Minibinder variants against a bacterial CobQ/CobB/MinD/ParA nucleotide binding domain-containing protein

Target sequence: MKGIAVVGTRGGVGKTSICHLLALGAAWKNIPAYLMHTDNREPISVNGRAYTFYDARKPETLSTLMGAAMNNDGLCIVDSGGNRPKFDKWIAESVDLVLMPITPDPESVDMALLHMQQLEEYGAKNVRFLLNMVSSNKNEQARDFRKYFYKIPEDKIIGKLKKVAAVKRLRESDTEPFKTPPSNVNNLSRTLYFMVKSALENIEESEEKEQSMKV

Starting binder, 64 residues: SVKRFPMSEEEKAELIAGLQSIADFADDYLKKTPANDPKTAIIRFQASNIKLLSEILVKMTKKM

The predicted pose of the binder on its target:
Amino acid sequence: MKGIAVVGTRGGVGKTSICHLLALGAAWKNIPAYLMHTDNREPISVNGRAYTFYDARKPETLSTLMGAAMNNDGLCIVDSGGNRPKFDKWIAESVDLVLMPITPDPESVDMALLHMQQLEEYGAKNVRFLLNMVSSNKNEQARDFRKYFYKIPEDKIIGKLKKVAAVKRLRESDTEPFKTPPSNVNNLSRTLYFMVKSALENIEESEEKEQSMKV
Amino acid sequence: SVKRFPMSEEEKAELIAGLQSIADFADDYLKKTPANDPKTAIIRFQASNIKLLSEILVKMTKKM
Repeated sequence: MKGIAVVGTRGGVGKTSICHLLALGAAWKNIPAYLMHTDNREPISVNGRAYTFYDARKPETLSTLMGAAMNNDGLCIVDSGGNRPKFDKWIAESVDLVLMPITPDPESVDMALLHMQQLEEYGAKNVRFLLNMVSSNKNEQARDFRKYFYKIPEDKIIGKLKKVAAVKRLRESDTEPFKTPPSNVNNLSRTLYFMVKSALENIEESEEKEQSMKV
Repeated sequence: SVKRFPMSEEEKAELIAGLQSIADFADDYLKKTPANDPKTAIIRFQASNIKLLSEILVKMTKKM
């Protein structure tokens, strides 16, 4: 089992949407996905999605569910609201990957870098970035990178996602059971899952190399 | 290993009941829909996964 916290301290970076999208992508690949809601806002009502969704705002519930899930194959995803030092410390100590969605603007980048520093002070070893809501135009993407993302270490960027309007519906309460998302959302979910899987594999390879270099 | 915060037996029972309710909801859908209908095949796959995942969590939570 791999644990991932999706962390954002600024509204509008797509933190919650990314959590649901990742869980959906894992489910499409027949990987068990456990989504833990820890943000202070009331959780949405889900009704038969392809992944599990739990209200884990109580630390006792979060740690019990994580402990139970981590003994099995699959992906445990923590939707983490920022600005809660006890949760941030627990995340830094408990997850294999901290994923920070960032958008092409100075505030998003600066807040993400500050929060990475805070998590690293708490002991987080594997903070990575996802460039979210990037333009579909390659020239605009290149300009946005030079203008906004240049401060982010390139080896910590796991990939980028274009904006897809229907993704917002993943944050809305379900009104019907087991409603299938649109195909463009499903395709994006698989893309995100593969980027995260690759990042986790690279982290494992780096840790194994470091271990073998110790005599 | 995941650091744990203590959970009372009452809190644990409530969590188990909630997880079982999710599994039962998915199971009810599977019982009420045809097994070999292409119109519901994707949704039934989703319901089967939810039932399995929630039952795994019930089993593991009871051991803790």

The binder lays two helices across the target. Helix 1 runs from target Thr64 and Leu65 past Tyr54 to Phe178, helix 2 follows target Arg49 to Thr52 toward Ala68, and the N-terminal loop lies against target Ser63 and Trp90. All structures and binding outcomes here are computed, not measured.

The first candidate, K3N/M64R, is predicted to bind more weakly than the start. Originally, binder Lys3 hydrogen-bonds through its backbone to target Trp90, and binder Met64 rests on target Thr64, Gly67 and Ala68. The variant cannot be placed reliably, and neither mutation can be blamed alone.

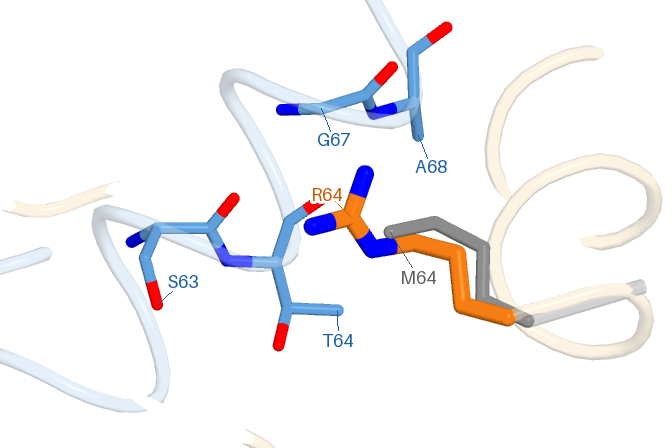
M64R laid onto the earlier pose near target Ser63, Thr64, Gly67 and Ala68, with the old side chain gray, the new one orange and target residues blue. In every panel, a dashed line is a polar contact in that particular model; the text follows the consensus of the predictions, so the two can differ.

L19D/I42L gives a large predicted loss against the start. Binder Leu19 normally touches target Tyr54 and Leu65, while binder Ile42 meets target Trp28. A carboxylate in a nonpolar patch seems the likelier problem, but the mutations come together and the new pose is uncertain.

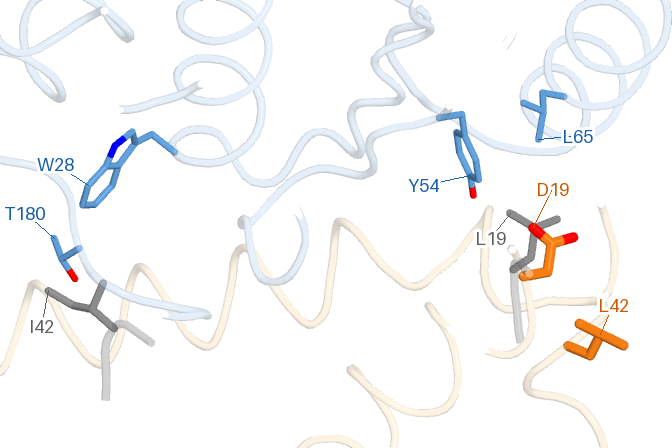
L19D/I42L with target Trp28, Tyr54, Leu65 and Thr180.

L15E is expected to hurt badly. The leucine covers target Thr64 and Leu65, and no dependable pose emerges with glutamate. Burying a charge there probably costs its hydration without offering a partner.

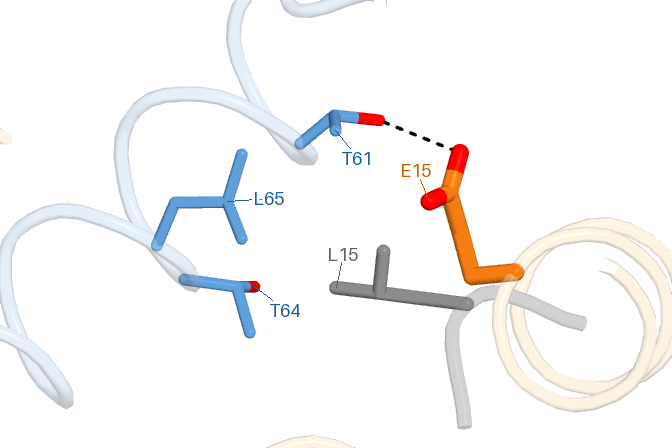
L15E with target Thr61, Thr64 and Leu65.

With L19E, the binder is predicted to bind far more weakly, so the start remains the running best. The new contacts are uncertain, but this single mutation suggests that an acid is a poor substitute for leucine against target Tyr54 and Leu65.

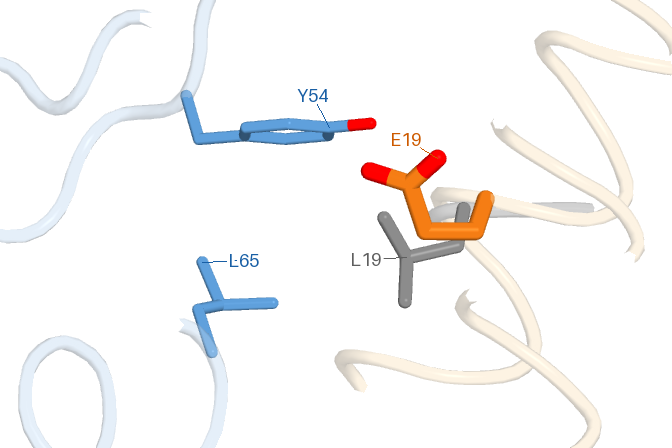
L19E laid onto the earlier pose beside target Tyr54 and Leu65.

I43G brings a large predicted gain and becomes the running best. Isoleucine presses on target Phe178, whereas glycine only grazes it. Elsewhere, binder Ile22 reaches target Val46, binder Tyr29 reaches target Pro177, and binder Ser54 hydrogen-bonds to target Tyr54. Glycine usually destabilizes a helix, but removing bulk here may let both helices settle onto the target.

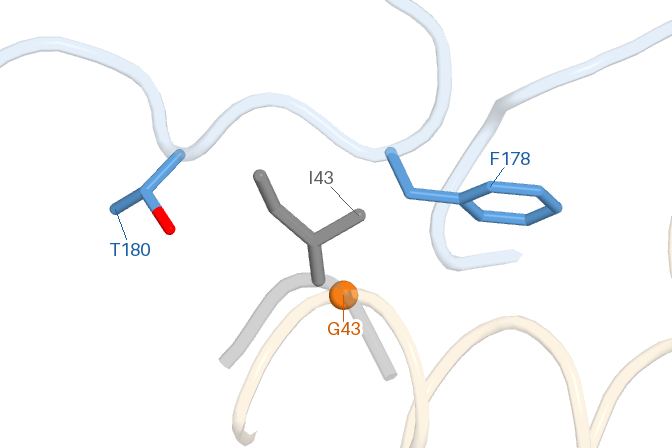
I43G with target Phe178 and Thr180.

On the I43G background, F25L/I50T is predicted to bind much more weakly. Binder Phe25 spans target Asn47, Pro177 and Phe178, of which leucine keeps only Pro177. At binder position 50, threonine hydrogen-bonds to target Thr52 and touches Phe178 but gives up Ala50 and Tyr51. Reduced packing at either site could be responsible, and a new salt bridge from binder Glu14 to target Lys58 does not compensate.

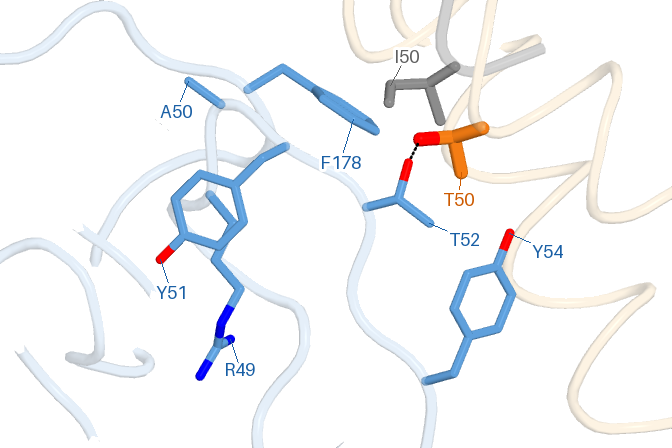
I50T with target Arg49 to Thr52, Tyr54 and Phe178.

R4L leaves predicted binding about the same and is not kept. Both side chains lie against target Ser63, suggesting that this loop contact does not need a positive charge.

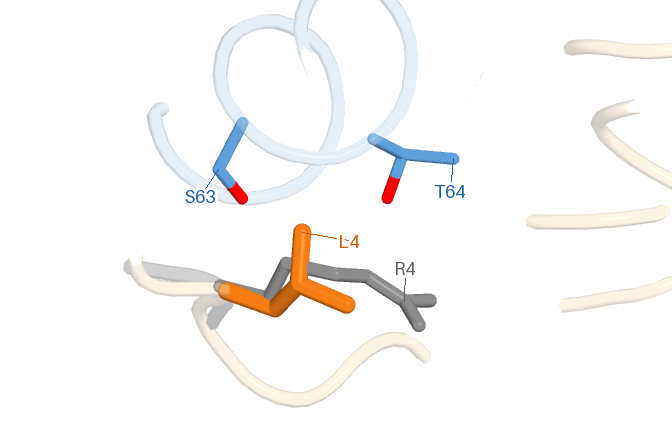
R4L with target Ser63 and Thr64.

For I22Y, the result is a large predicted loss. Isoleucine sits against target Val46 and Tyr54. Tyrosine keeps Tyr54, trades Val46 for Asn47, and hydrogen-bonds to target Ser45 and the Phe53 backbone. Meanwhile, binder Ile42 loses target Trp28 and binder Ile50 loses target Ala50, so the larger ring may earn its hydrogen bonds by displacing helix 2.

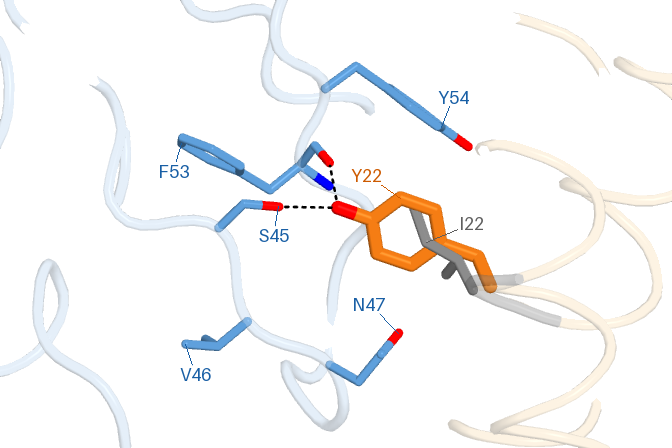
I22Y with target Ser45, Val46, Asn47, Phe53 and Tyr54.

M7E/G43A is expected to hurt greatly. Binder Met7 lies across target Glu60, Thr61 and Thr64; glutamate hydrogen-bonds to Thr64 but loses Thr61 and puts a like charge beside Glu60. Binder Ala43 restores packing against target Phe178, and the Val46 contact and Tyr54 hydrogen bond gained with I43G disappear. Repulsion and renewed crowding are both plausible, and this pair cannot separate them.

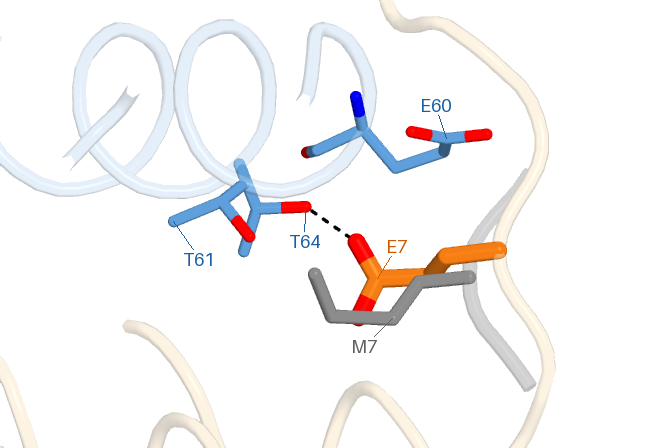
M7E with target Glu60, Thr61 and Thr64.

L19V is predicted to make little difference, and the running best keeps leucine. Valine holds target Tyr54 but no longer reaches Leu65, which binder Leu57 now touches. The position appears to tolerate a smaller side chain that stays nonpolar.

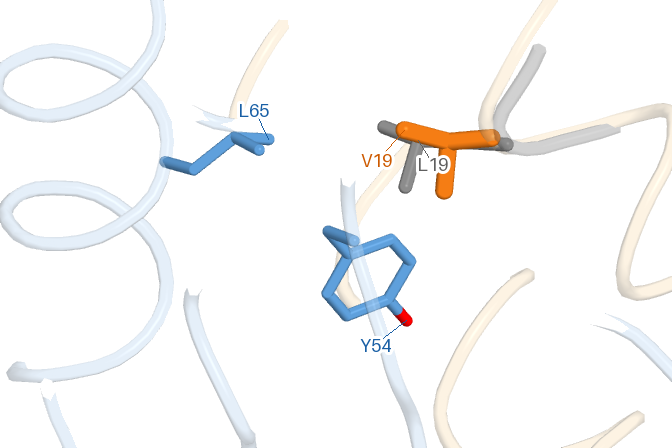
L19V with target Tyr54 and Leu65.

Y29W yields no clear predicted change and is set aside. Either ring rests on target Pro177 and Phe178, so the extra aromatic surface finds no new partner.

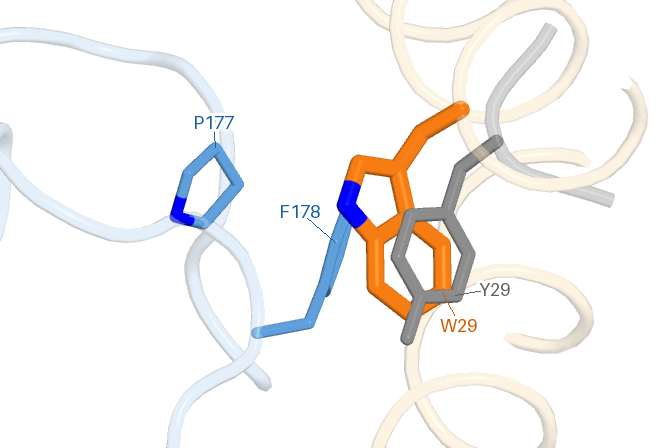
Y29W with target Pro177 and Phe178.

I50Q is predicted to bind more tightly and joins I43G in the running best. Isoleucine contacts target Ala50, Tyr51 and Thr52. Glutamine instead hydrogen-bonds to the backbone of target Val46, Gly48, Arg49 and Tyr51 while lying against Arg49 and Phe178. An amide both donates and accepts hydrogen bonds, which probably suits this loop's backbone well enough to outweigh a few contacts lost elsewhere.

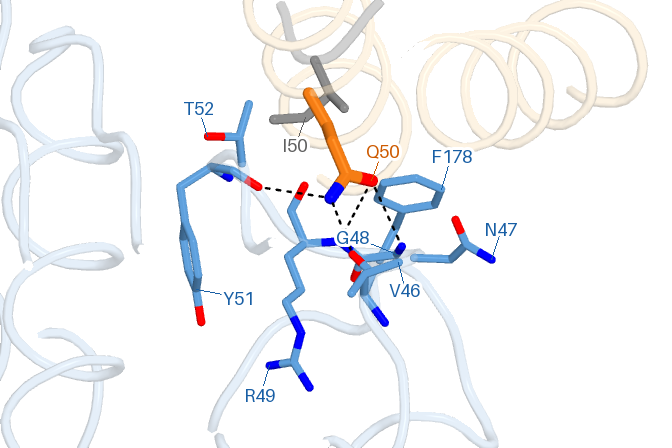
I50Q with target Val46 to Arg49, Tyr51, Thr52 and Phe178.

Added to I43G/I50Q, Q46E produces a predicted loss. Both residues touch target Trp28, Ala50 and Phe178, but glutamate exchanges a hydrogen bond to the Phe178 backbone for a salt bridge with target Arg49. Binder Gln50 also loses its bond to target Val46. The ion pair may not repay partly burying a charge and disturbing that network.

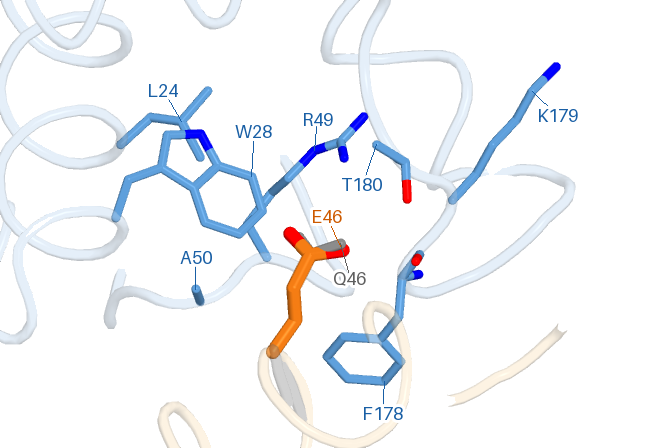
Q46E with target Trp28, Arg49, Ala50 and Phe178.

With R4Q, predicted binding is essentially unchanged, and the running best stays as it is. Glutamine keeps the contact with target Ser63 and adds a hydrogen bond to its backbone, perhaps merely replacing one made by water.

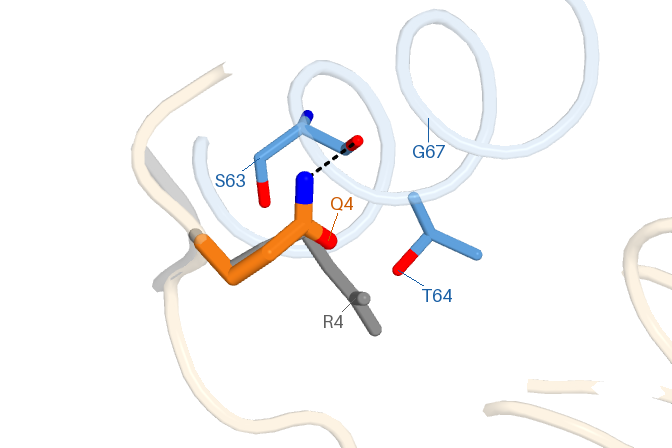
R4Q with target Ser63, Thr64 and Gly67.

Q46F is expected neither to help nor to hurt appreciably, and is not carried forward. The ring retains target Trp28, Ala50 and Phe178 and adds Pro181, but cannot hydrogen-bond to the Phe178 backbone. Added packing may offset the missing bond.

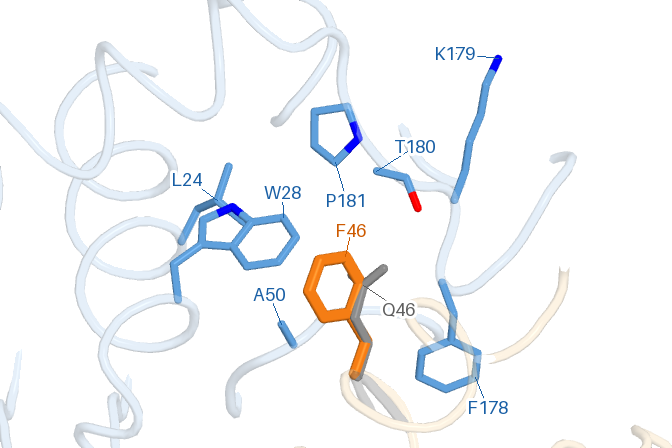
Q46F with target Trp28, Ala50, Phe178 and Pro181.

R4Q/L53T gives a predicted gain over I43G/I50Q, and both mutations are kept. Binder Gln4 again bonds to the backbone of target Ser63. Binder Thr53 preserves leucine's packing against target Pro32 and Tyr34 and adds hydrogen bonds to the side chain and backbone of target Thr52. Nearby, the backbone of binder Ser54 gains a bond to the same threonine. Since R4Q alone is neutral, L53T probably supplies the gain, though it is never tested without R4Q.

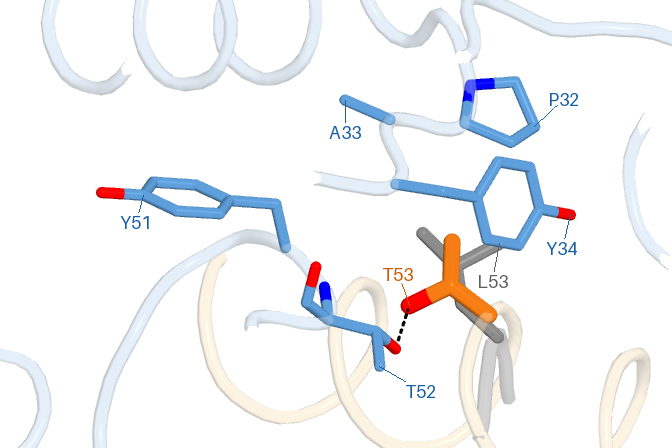
L53T with target Pro32, Ala33, Tyr34, Tyr51 and Thr52.

The best design overall is R4Q/I43G/I50Q/L53T, which has a confidently modelled interface and is predicted to bind far more tightly than the start.

Final sequence: SVKQFPMSEEEKAELIAGLQSIADFADDYLKKTPANDPKTAIGRFQASNQKLTSEILVKMTKKM

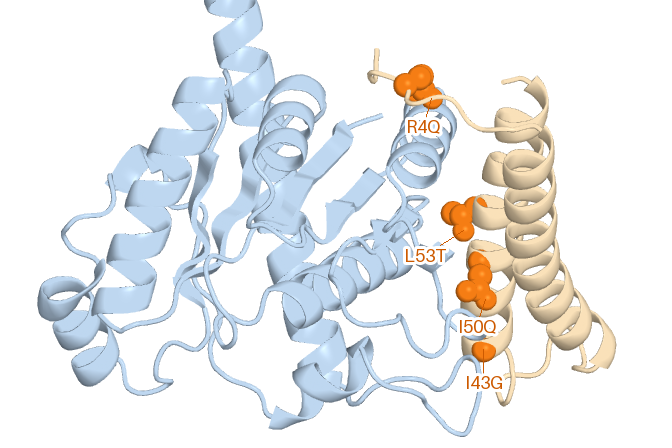
The final complex, with the target pale blue, the binder pale orange and the side chains changed by R4Q/I43G/I50Q/L53T as orange spheres.

On helix 1, the predictions favor nonpolar side chains facing target Val46, Tyr54 and Leu65: leucine at binder position 15, leucine or valine at 19, and isoleucine at 22. Aromatic residues at binder positions 25 and 29 cover target Phe178, with tyrosine and tryptophan comparable at 29. On helix 2, they favor glycine at 43 beside target Phe178, glutamine at 50 for the target's loop backbone, and threonine at 53 for target Thr52. Binder position 46 accepts glutamine or phenylalanine, and position 4 is permissive.

The predictions argue against acids at binder positions 15, 19 and 46, tyrosine at 22, and bulk at 43. Binder Lys3, Met7, Phe25 and Met64 are reasonable to retain, although the evidence comes only from paired mutations. New polar contacts appear most useful when they fit without unsettling the surrounding interface.